Interviewer: The starting design is an antibody Fv against cyanovirin from Pseudomonadota.

The target sequence is: MSRFIPAGSYQKTASHINSNLYGKARRRDQSWIASGFNISSLSGGLVNYDGALQSENDSLPVTGFIPNGSYQQTTENIAVALTAYCQKRDGSWQWASLDITSYKQGDGDIANIDGELKIQK

The starting design is: VH: QVQLQQWGAGLLKPSETLSLTCAVYGGSLSNAILSWIRQPPGKGLEWIGEITEDGLTNYNPSLKSRVTMSVDTSKNQFSLKVSSVTAADTAVYFCARLDIPNVSDEVWGKGTTVTVSS VL: QSVLTQPPSASGTPGQRVSISCSGSSSNIGKHFVWWYQQLPGTAPKLLIFFHQFQPSGVPDRFSGSKSGTSASLAISGLRSEDEADYYCAAQDSSQKAFVFGTGTKVTVL

Modelled complex:
Amino acid sequence: MSRFIPAGSYQKTASHINSNLYGKARRRDQSWIASGFNISSLSGGLVNYDGALQSENDSLPVTGFIPNGSYQQTTENIAVALTAYCQKRDGSWQWASLDITSYKQGDGDIANIDGELKIQK
Amino acid sequence: QVQLQQWGAGLLKPSETLSLTCAVYGGSLSNAILSWIRQPPGKGLEWIGEITEDGLTNYNPSLKSRVTMSVDTSKNQFSLKVSSVTAADTAVYFCARLDIPNVSDEVWGKGTTVTVSS
Amino acid sequence: QSVLTQPPSASGTPGQRVSISCSGSSSNIGKHFVWWYQQLPGTAPKLLIFFHQFQPSGVPDRFSGSKSGTSASLAISGLRSEDEADYYCAAQDSSQKAFVFGTGTKVTVL
Repeated sequence: MSRFIPAGSYQKTASHINSNLYGKARRRDQSWIASGFNISSLSGGLVNYDGALQSENDSLPVTGFIPNGSYQQTTENIAVALTAYCQKRDGSWQWASLDITSYKQGDGDIANIDGELKIQK
Repeated sequence: QVQLQQWGAGLLKPSETLSLTCAVYGGSLSNAILSWIRQPPGKGLEWIGEITEDGLTNYNPSLKSRVTMSVDTSKNQFSLKVSSVTAADTAVYFCARLDIPNVSDEVWGKGTTVTVSS
Repeated sequence: QSVLTQPPSASGTPGQRVSISCSGSSSNIGKHFVWWYQQLPGTAPKLLIFFHQFQPSGVPDRFSGSKSGTSASLAISGLRSEDEADYYCAAQDSSQKAFVFGTGTKVTVL
């Protein structure tokens, strides 16, 4: 169970549900490197350790799907993606993704529409 | 450091069934999208389909009637069958594994050349 | 009949910037993530860009991607001779109900 997996009707017909954070993290030598972290099971926040995002024990409340943490000061172009294998109307399945970087509670239902993840108002 | 090794019969006659196998080393079939892609000589890439360890599938509709994919969890392998082959099925066939938790972690096999005689 | 169209070739001299377009539609690039692959001669494709713009670990920053509307672009800055390869965009397509690859672009380093 993770605070970084949004609720929605999609969960009834989806499997392999994950949330991932990506960005360009600053290293100690001031260079920037692409970095990511699977936040599906994250219960705290993130820290940037020499360009590698790592978990830390921080349980400050959040209202969106971007974890708290000092990494935000040294990480650019932060994005969060919801991914899932979604059942289509014909019973087959489809890998789907949705950008939830700006998604917040109350922005509408996240639904599986014929194998595609969509936000519905 | 996940690696894929693939094998299967490379020379077929029309109407035979193409059968290819891909083994996963340094990782598992779990939490992955396991795919097959083909590339006819001198042409681009064509996605054939995908399967998960628990058997959920999605096939390219243009091939769906002839394609079956399966997994063998005891051997850490997944397989492709294409029935009723013709010369149009001549291609290099690649397997690929996409890590679901970390979608940037994608590895491909080296390819298997399949030739369907005319 | 590919639904993702790329120029068949592109070229540059070492150190230059080369851009490769990928023209799609609302059924693919317009609503789905764009992926880019590099295929060196005689080898399997390798993931180069995911989520339109991000490099996997081990891919240099000189490879960058962007998306605008129904089109995507891959840029190679600081072109090197080892960048000579075929490049493919890819995306899910809601109309084809399949994952689709672009027509491919051969990059030549002069």

How does it sit?

Designer: All structures and outcomes here are computed predictions, untested by experiment. Numbering runs sequentially along each chain.

Heavy-chain CDR-H2 lies against target Tyr85 and Trp93, while CDR-H3 reaches target His16, Tyr22 and Trp95. Light-chain phenylalanines cover the target strands around Tyr22, Ala81 and Leu98.

Interviewer: Heavy-chain Leu56 rests against target Tyr85 and Trp93, and heavy-chain Ile100 against target His16. How would L56V/I100N change the interaction?

Designer: It would be expected to weaken it. No reliable binding pose emerges. Shortening one hydrophobic side chain and making another polar may cost packing, but their effects cannot be separated.

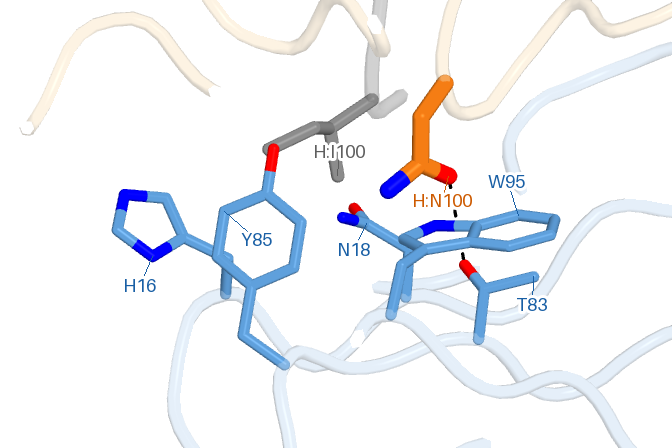
Heavy-chain I100N near target His16 and Tyr85, with the old side chain gray, the new one orange and target residues blue. Each close-up shows one of several predicted models, with close polar atoms joined by dashes; the text goes by what most predictions agree on, which may be fewer bonds.

Interviewer: The backbone of heavy-chain Pro101 hydrogen-bonds to target Asn20 and Asn38, and light-chain Phe33 covers target Ser97, Leu98 and Asp99. Does heavy-chain P101H with light-chain F33M weaken the interaction?

Designer: Yes, the predicted interaction weakens, and the antibody's placement becomes uncertain. Losing either proline's rigidity or phenylalanine's flat face could be responsible.

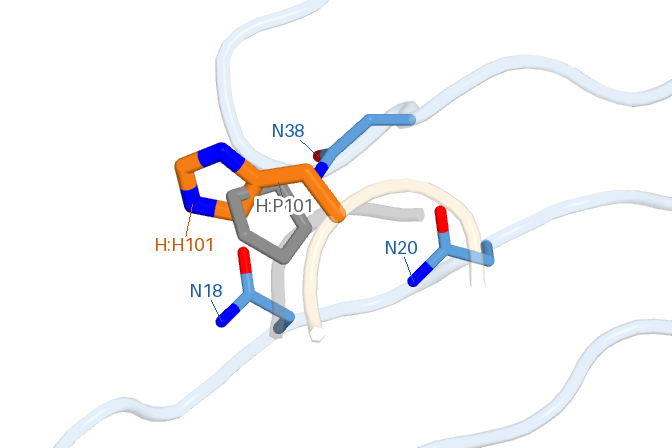
Heavy-chain P101H beside target Asn18, Asn20 and Asn38.

Interviewer: Light-chain F33D replaces only that ring over target Ser97 to Asp99. Is this variant going to bind worse?

Designer: Yes, worse in the prediction, with no dependable pose. Aspartate probably sacrifices packing while bringing a negative charge near target Asp99.

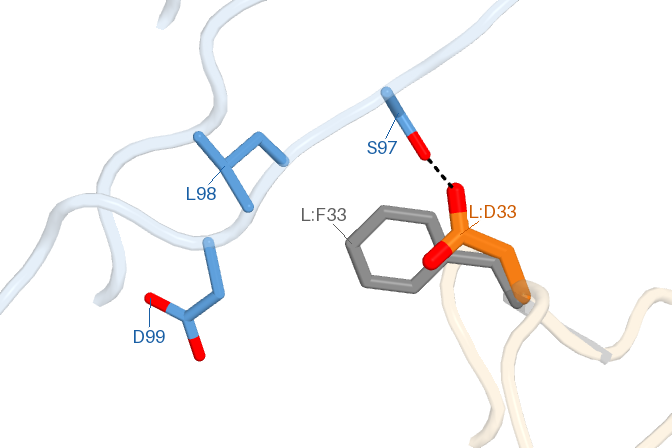
Light-chain F33D beside target Ser97, Leu98 and Asp99.

Interviewer: Back at the proline bonded to target Asn20 and Asn38, how would heavy-chain P101K change the interaction?

Designer: It likely wouldn't change the modelled binding, so the starting design remains the running best. Lysine keeps the bond to target Asn38, though not Asn20. A contact made through the backbone may leave some freedom in the side chain.

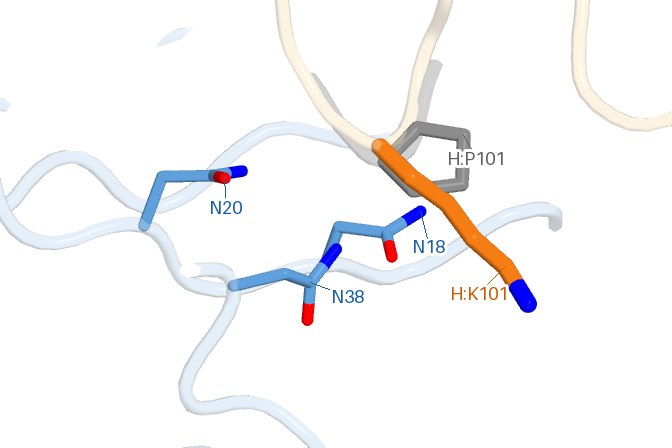
Heavy-chain P101K beside target Asn18, Asn20 and Asn38.

Interviewer: Heavy-chain Asn58 lies against target Trp93, hydrogen-bonding to its backbone and to target Lys88. Heavy-chain L56W/N58V replaces it along with the leucine on target Tyr85 and Trp93. Does that weaken the interaction?

Designer: Yes, it is predicted to, and no convincing arrangement appears. Valine cannot make side-chain hydrogen bonds, and tryptophan may be too bulky. Either could account for it.

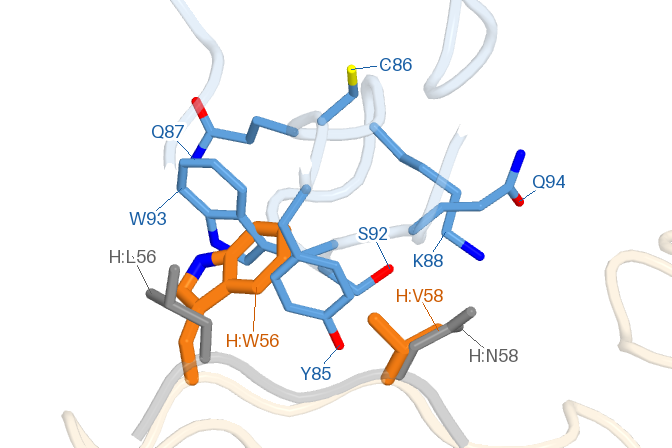
Heavy-chain L56W/N58V laid onto the earlier design's pose, near target Tyr85, Lys88 and Trp93.

Interviewer: Light-chain Phe51 contacts target Tyr22 and Ala81. Is the F51H variant going to bind worse?

Designer: Yes, computed binding is worse, with the pose unresolved. This largely nonpolar patch probably suits phenylalanine better than a smaller, more polar ring.

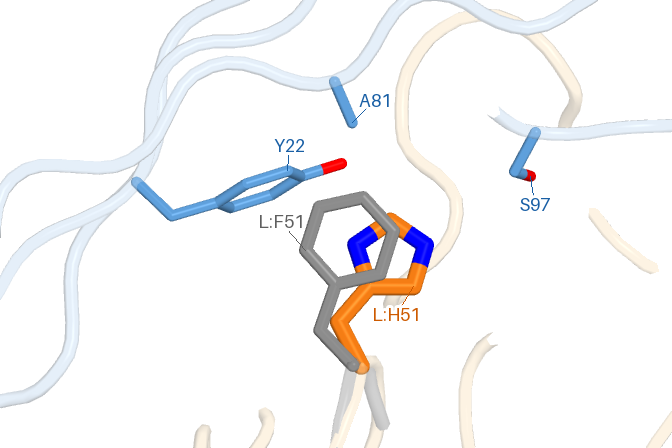
Light-chain F51H near target Tyr22, Ala81 and Ser97.

Interviewer: Heavy-chain Glu50 both touches and hydrogen-bonds to target Tyr85. How would E50W change the interaction?

Designer: It would weaken it, according to the prediction. There is no trustworthy pose to inspect, but tryptophan removes the carboxylate and may crowd the target's aromatic residues.

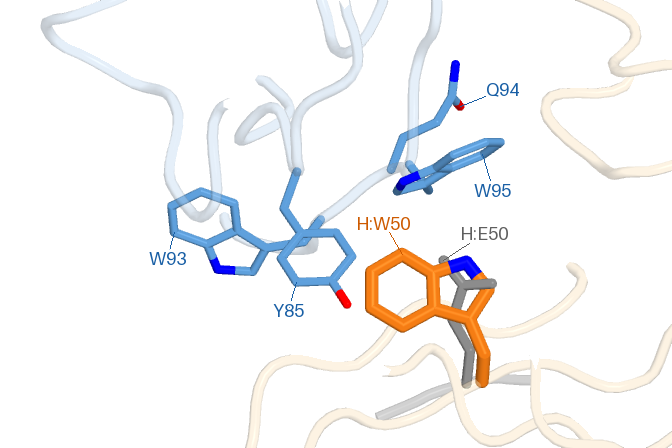
Heavy-chain E50W near target Tyr85, Trp93 and Trp95.

Interviewer: Heavy-chain N58S/S104W replaces the asparagine bonded to target Lys88 and Trp93, plus a serine that just grazes target Tyr22. Does it weaken the interaction?

Designer: No, the modelled interaction is essentially unaffected, and neither replacement is kept. Heavy-chain Ser58 retains the contacts with target Trp93 but loses the Lys88 bond, while heavy-chain Trp104 meets target Phe37. A loss and a gain may cancel, or both may be minor.

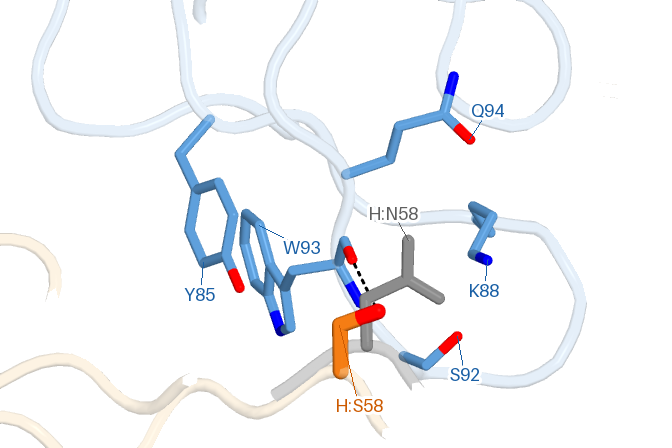
Heavy-chain N58S near target Lys88 and Trp93.

Interviewer: Heavy-chain N58R changes that same partner of target Lys88 and Trp93, and light-chain H32W changes a histidine resting on target Glu116. Is the combined variant going to bind worse?

Designer: Yes, it is expected to bind worse, and it cannot be placed reliably. Both side chains grow, so crowding is plausible at either site. Arginine might also repel target Lys88.

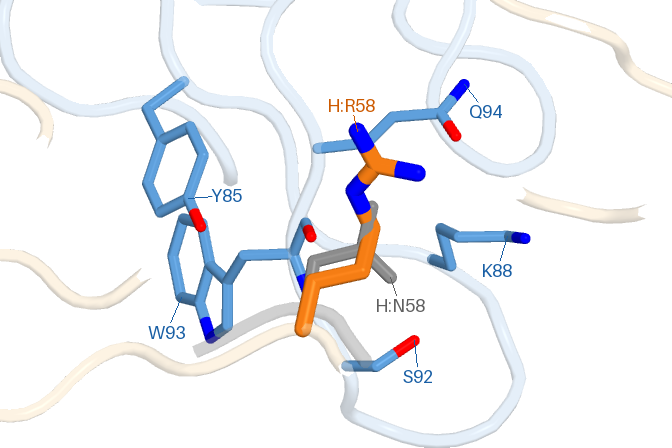
Heavy-chain N58R near target Lys88, Trp93 and Gln94.

Interviewer: Heavy-chain Val103 touches target Tyr22 and Trp95. How would V103L change the interaction?

Designer: It would greatly strengthen the predicted interaction, and this becomes the running best. Leucine lies against target Tyr22 and Thr83, and its backbone hydrogen-bonds to that tyrosine.

Elsewhere, heavy-chain Asn102 gains a hydrogen bond to target Tyr22, heavy-chain Glu50 gains one to the backbone of target Trp95, and light-chain Phe51 reaches target Val80. The longer side chain seems to let the wider interface settle.

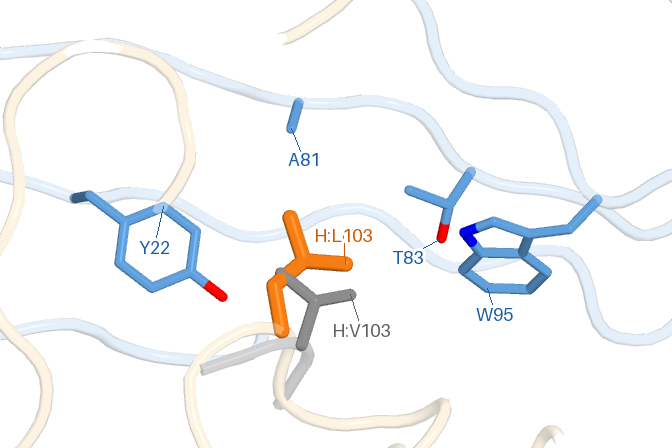
Heavy-chain V103L among target Tyr22, Ala81, Thr83 and Trp95.

Interviewer: Heavy-chain Thr52 contacts target Tyr85, and heavy-chain Thr57 pairs backbone to backbone with target Trp93. Does adding T52I/T57S weaken the interaction?

Designer: No, the computed interaction tightens, and both replacements join the running best. Their contact partners stay the same, so these don't explain the gain. Isoleucine may suit the tyrosine ring better, but neither replacement is assessed alone.

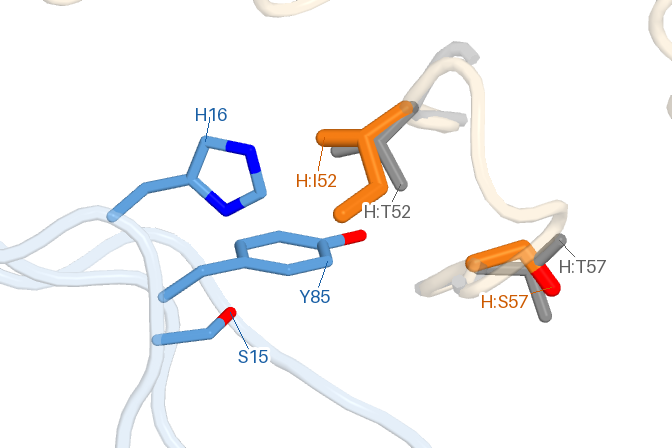
Heavy-chain T52I/T57S with target Ser15, His16 and Tyr85.

Interviewer: Heavy-chain Leu56 still lies on target Tyr85 and Trp93, and its backbone now hydrogen-bonds to that tyrosine. Is the L56R variant going to bind worse?

Designer: No, it is predicted to bind better and becomes the running best. Arginine preserves those contacts and adds a hydrogen bond to target Ser15. Its long stem probably substitutes for leucine while its tip reaches a polar partner.

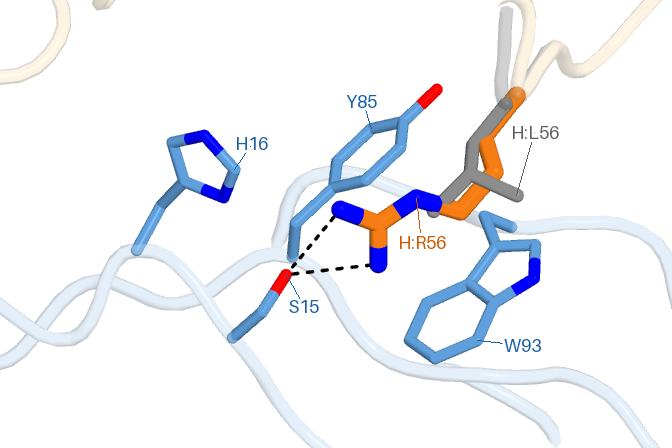
Heavy-chain L56R near target Ser15, Tyr85 and Trp93.

Interviewer: Light-chain Gln55 only brushes target Lys24 and Ala34. How would Q55E change the interaction?

Designer: Predicted binding stays about the same, so it is not carried forward. Glutamate forms a salt bridge with target Lys24 and rests against Ala34. The cost of drawing those charges out of water may offset their attraction.

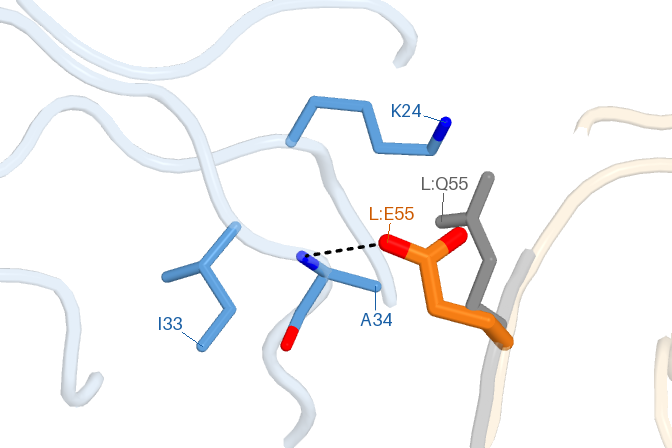
Light-chain Q55E near target Lys24, Ile33 and Ala34.

Interviewer: Light-chain Ser94 hydrogen-bonds to target Glu116. Does S94K weaken the interaction?

Designer: Yes, it weakens the modelled interaction, so serine stays. Lysine touches target Glu116 without the hydrogen bond and sits near target Lys118. The lost bond and charge repulsion probably both contribute.

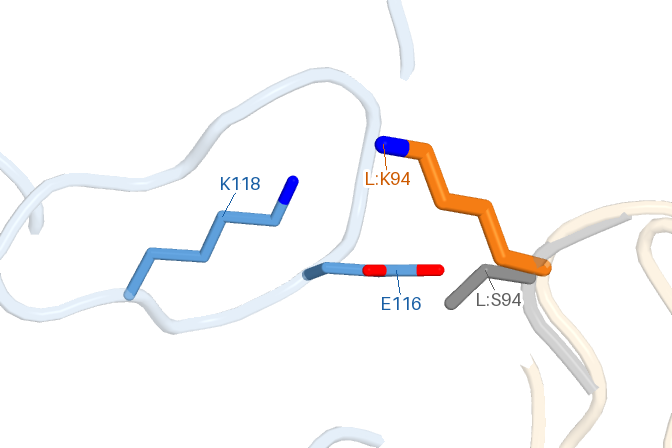
Light-chain S94K beside target Glu116 and Lys118.

Interviewer: Which design is best overall?

Designer: The one carrying heavy-chain T52I/L56R/T57S/V103L, with the light chain unchanged. It is predicted to bind far better than the start, with a confidently modelled interface.

Its sequence is: VH: QVQLQQWGAGLLKPSETLSLTCAVYGGSLSNAILSWIRQPPGKGLEWIGEIIEDGRSNYNPSLKSRVTMSVDTSKNQFSLKVSSVTAADTAVYFCARLDIPNLSDEVWGKGTTVTVSS VL: QSVLTQPPSASGTPGQRVSISCSGSSSNIGKHFVWWYQQLPGTAPKLLIFFHQFQPSGVPDRFSGSKSGTSASLAISGLRSEDEADYYCAAQDSSQKAFVFGTGTKVTVL

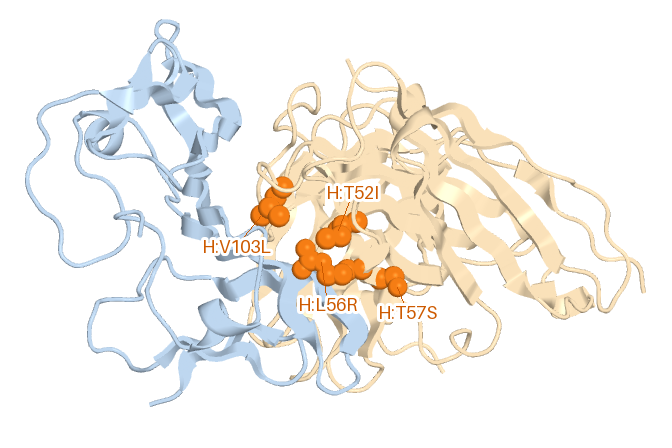
The whole final complex, with the target pale blue, the binder pale orange and side chains that differ from the start as orange spheres.

Interviewer: What does this target want from a binder?

Designer: The predictions favor covering its aromatic residues, with hydrogen bonds alongside. On the heavy chain, that means Leu103 against target Tyr22, Arg56 spanning target Tyr85, Trp93 and Ser15, and Ile52 together with Ser57. They also favor retaining heavy-chain Glu50 and, less certainly, a small polar residue at heavy-chain position 58.

On the light chain, they favor keeping Phe33 and Phe51 against the target strands, and Ser94 bonded to target Glu116. They argue against polar replacements for those rings, tryptophan at heavy-chain position 50, and positive charge beside target Lys118.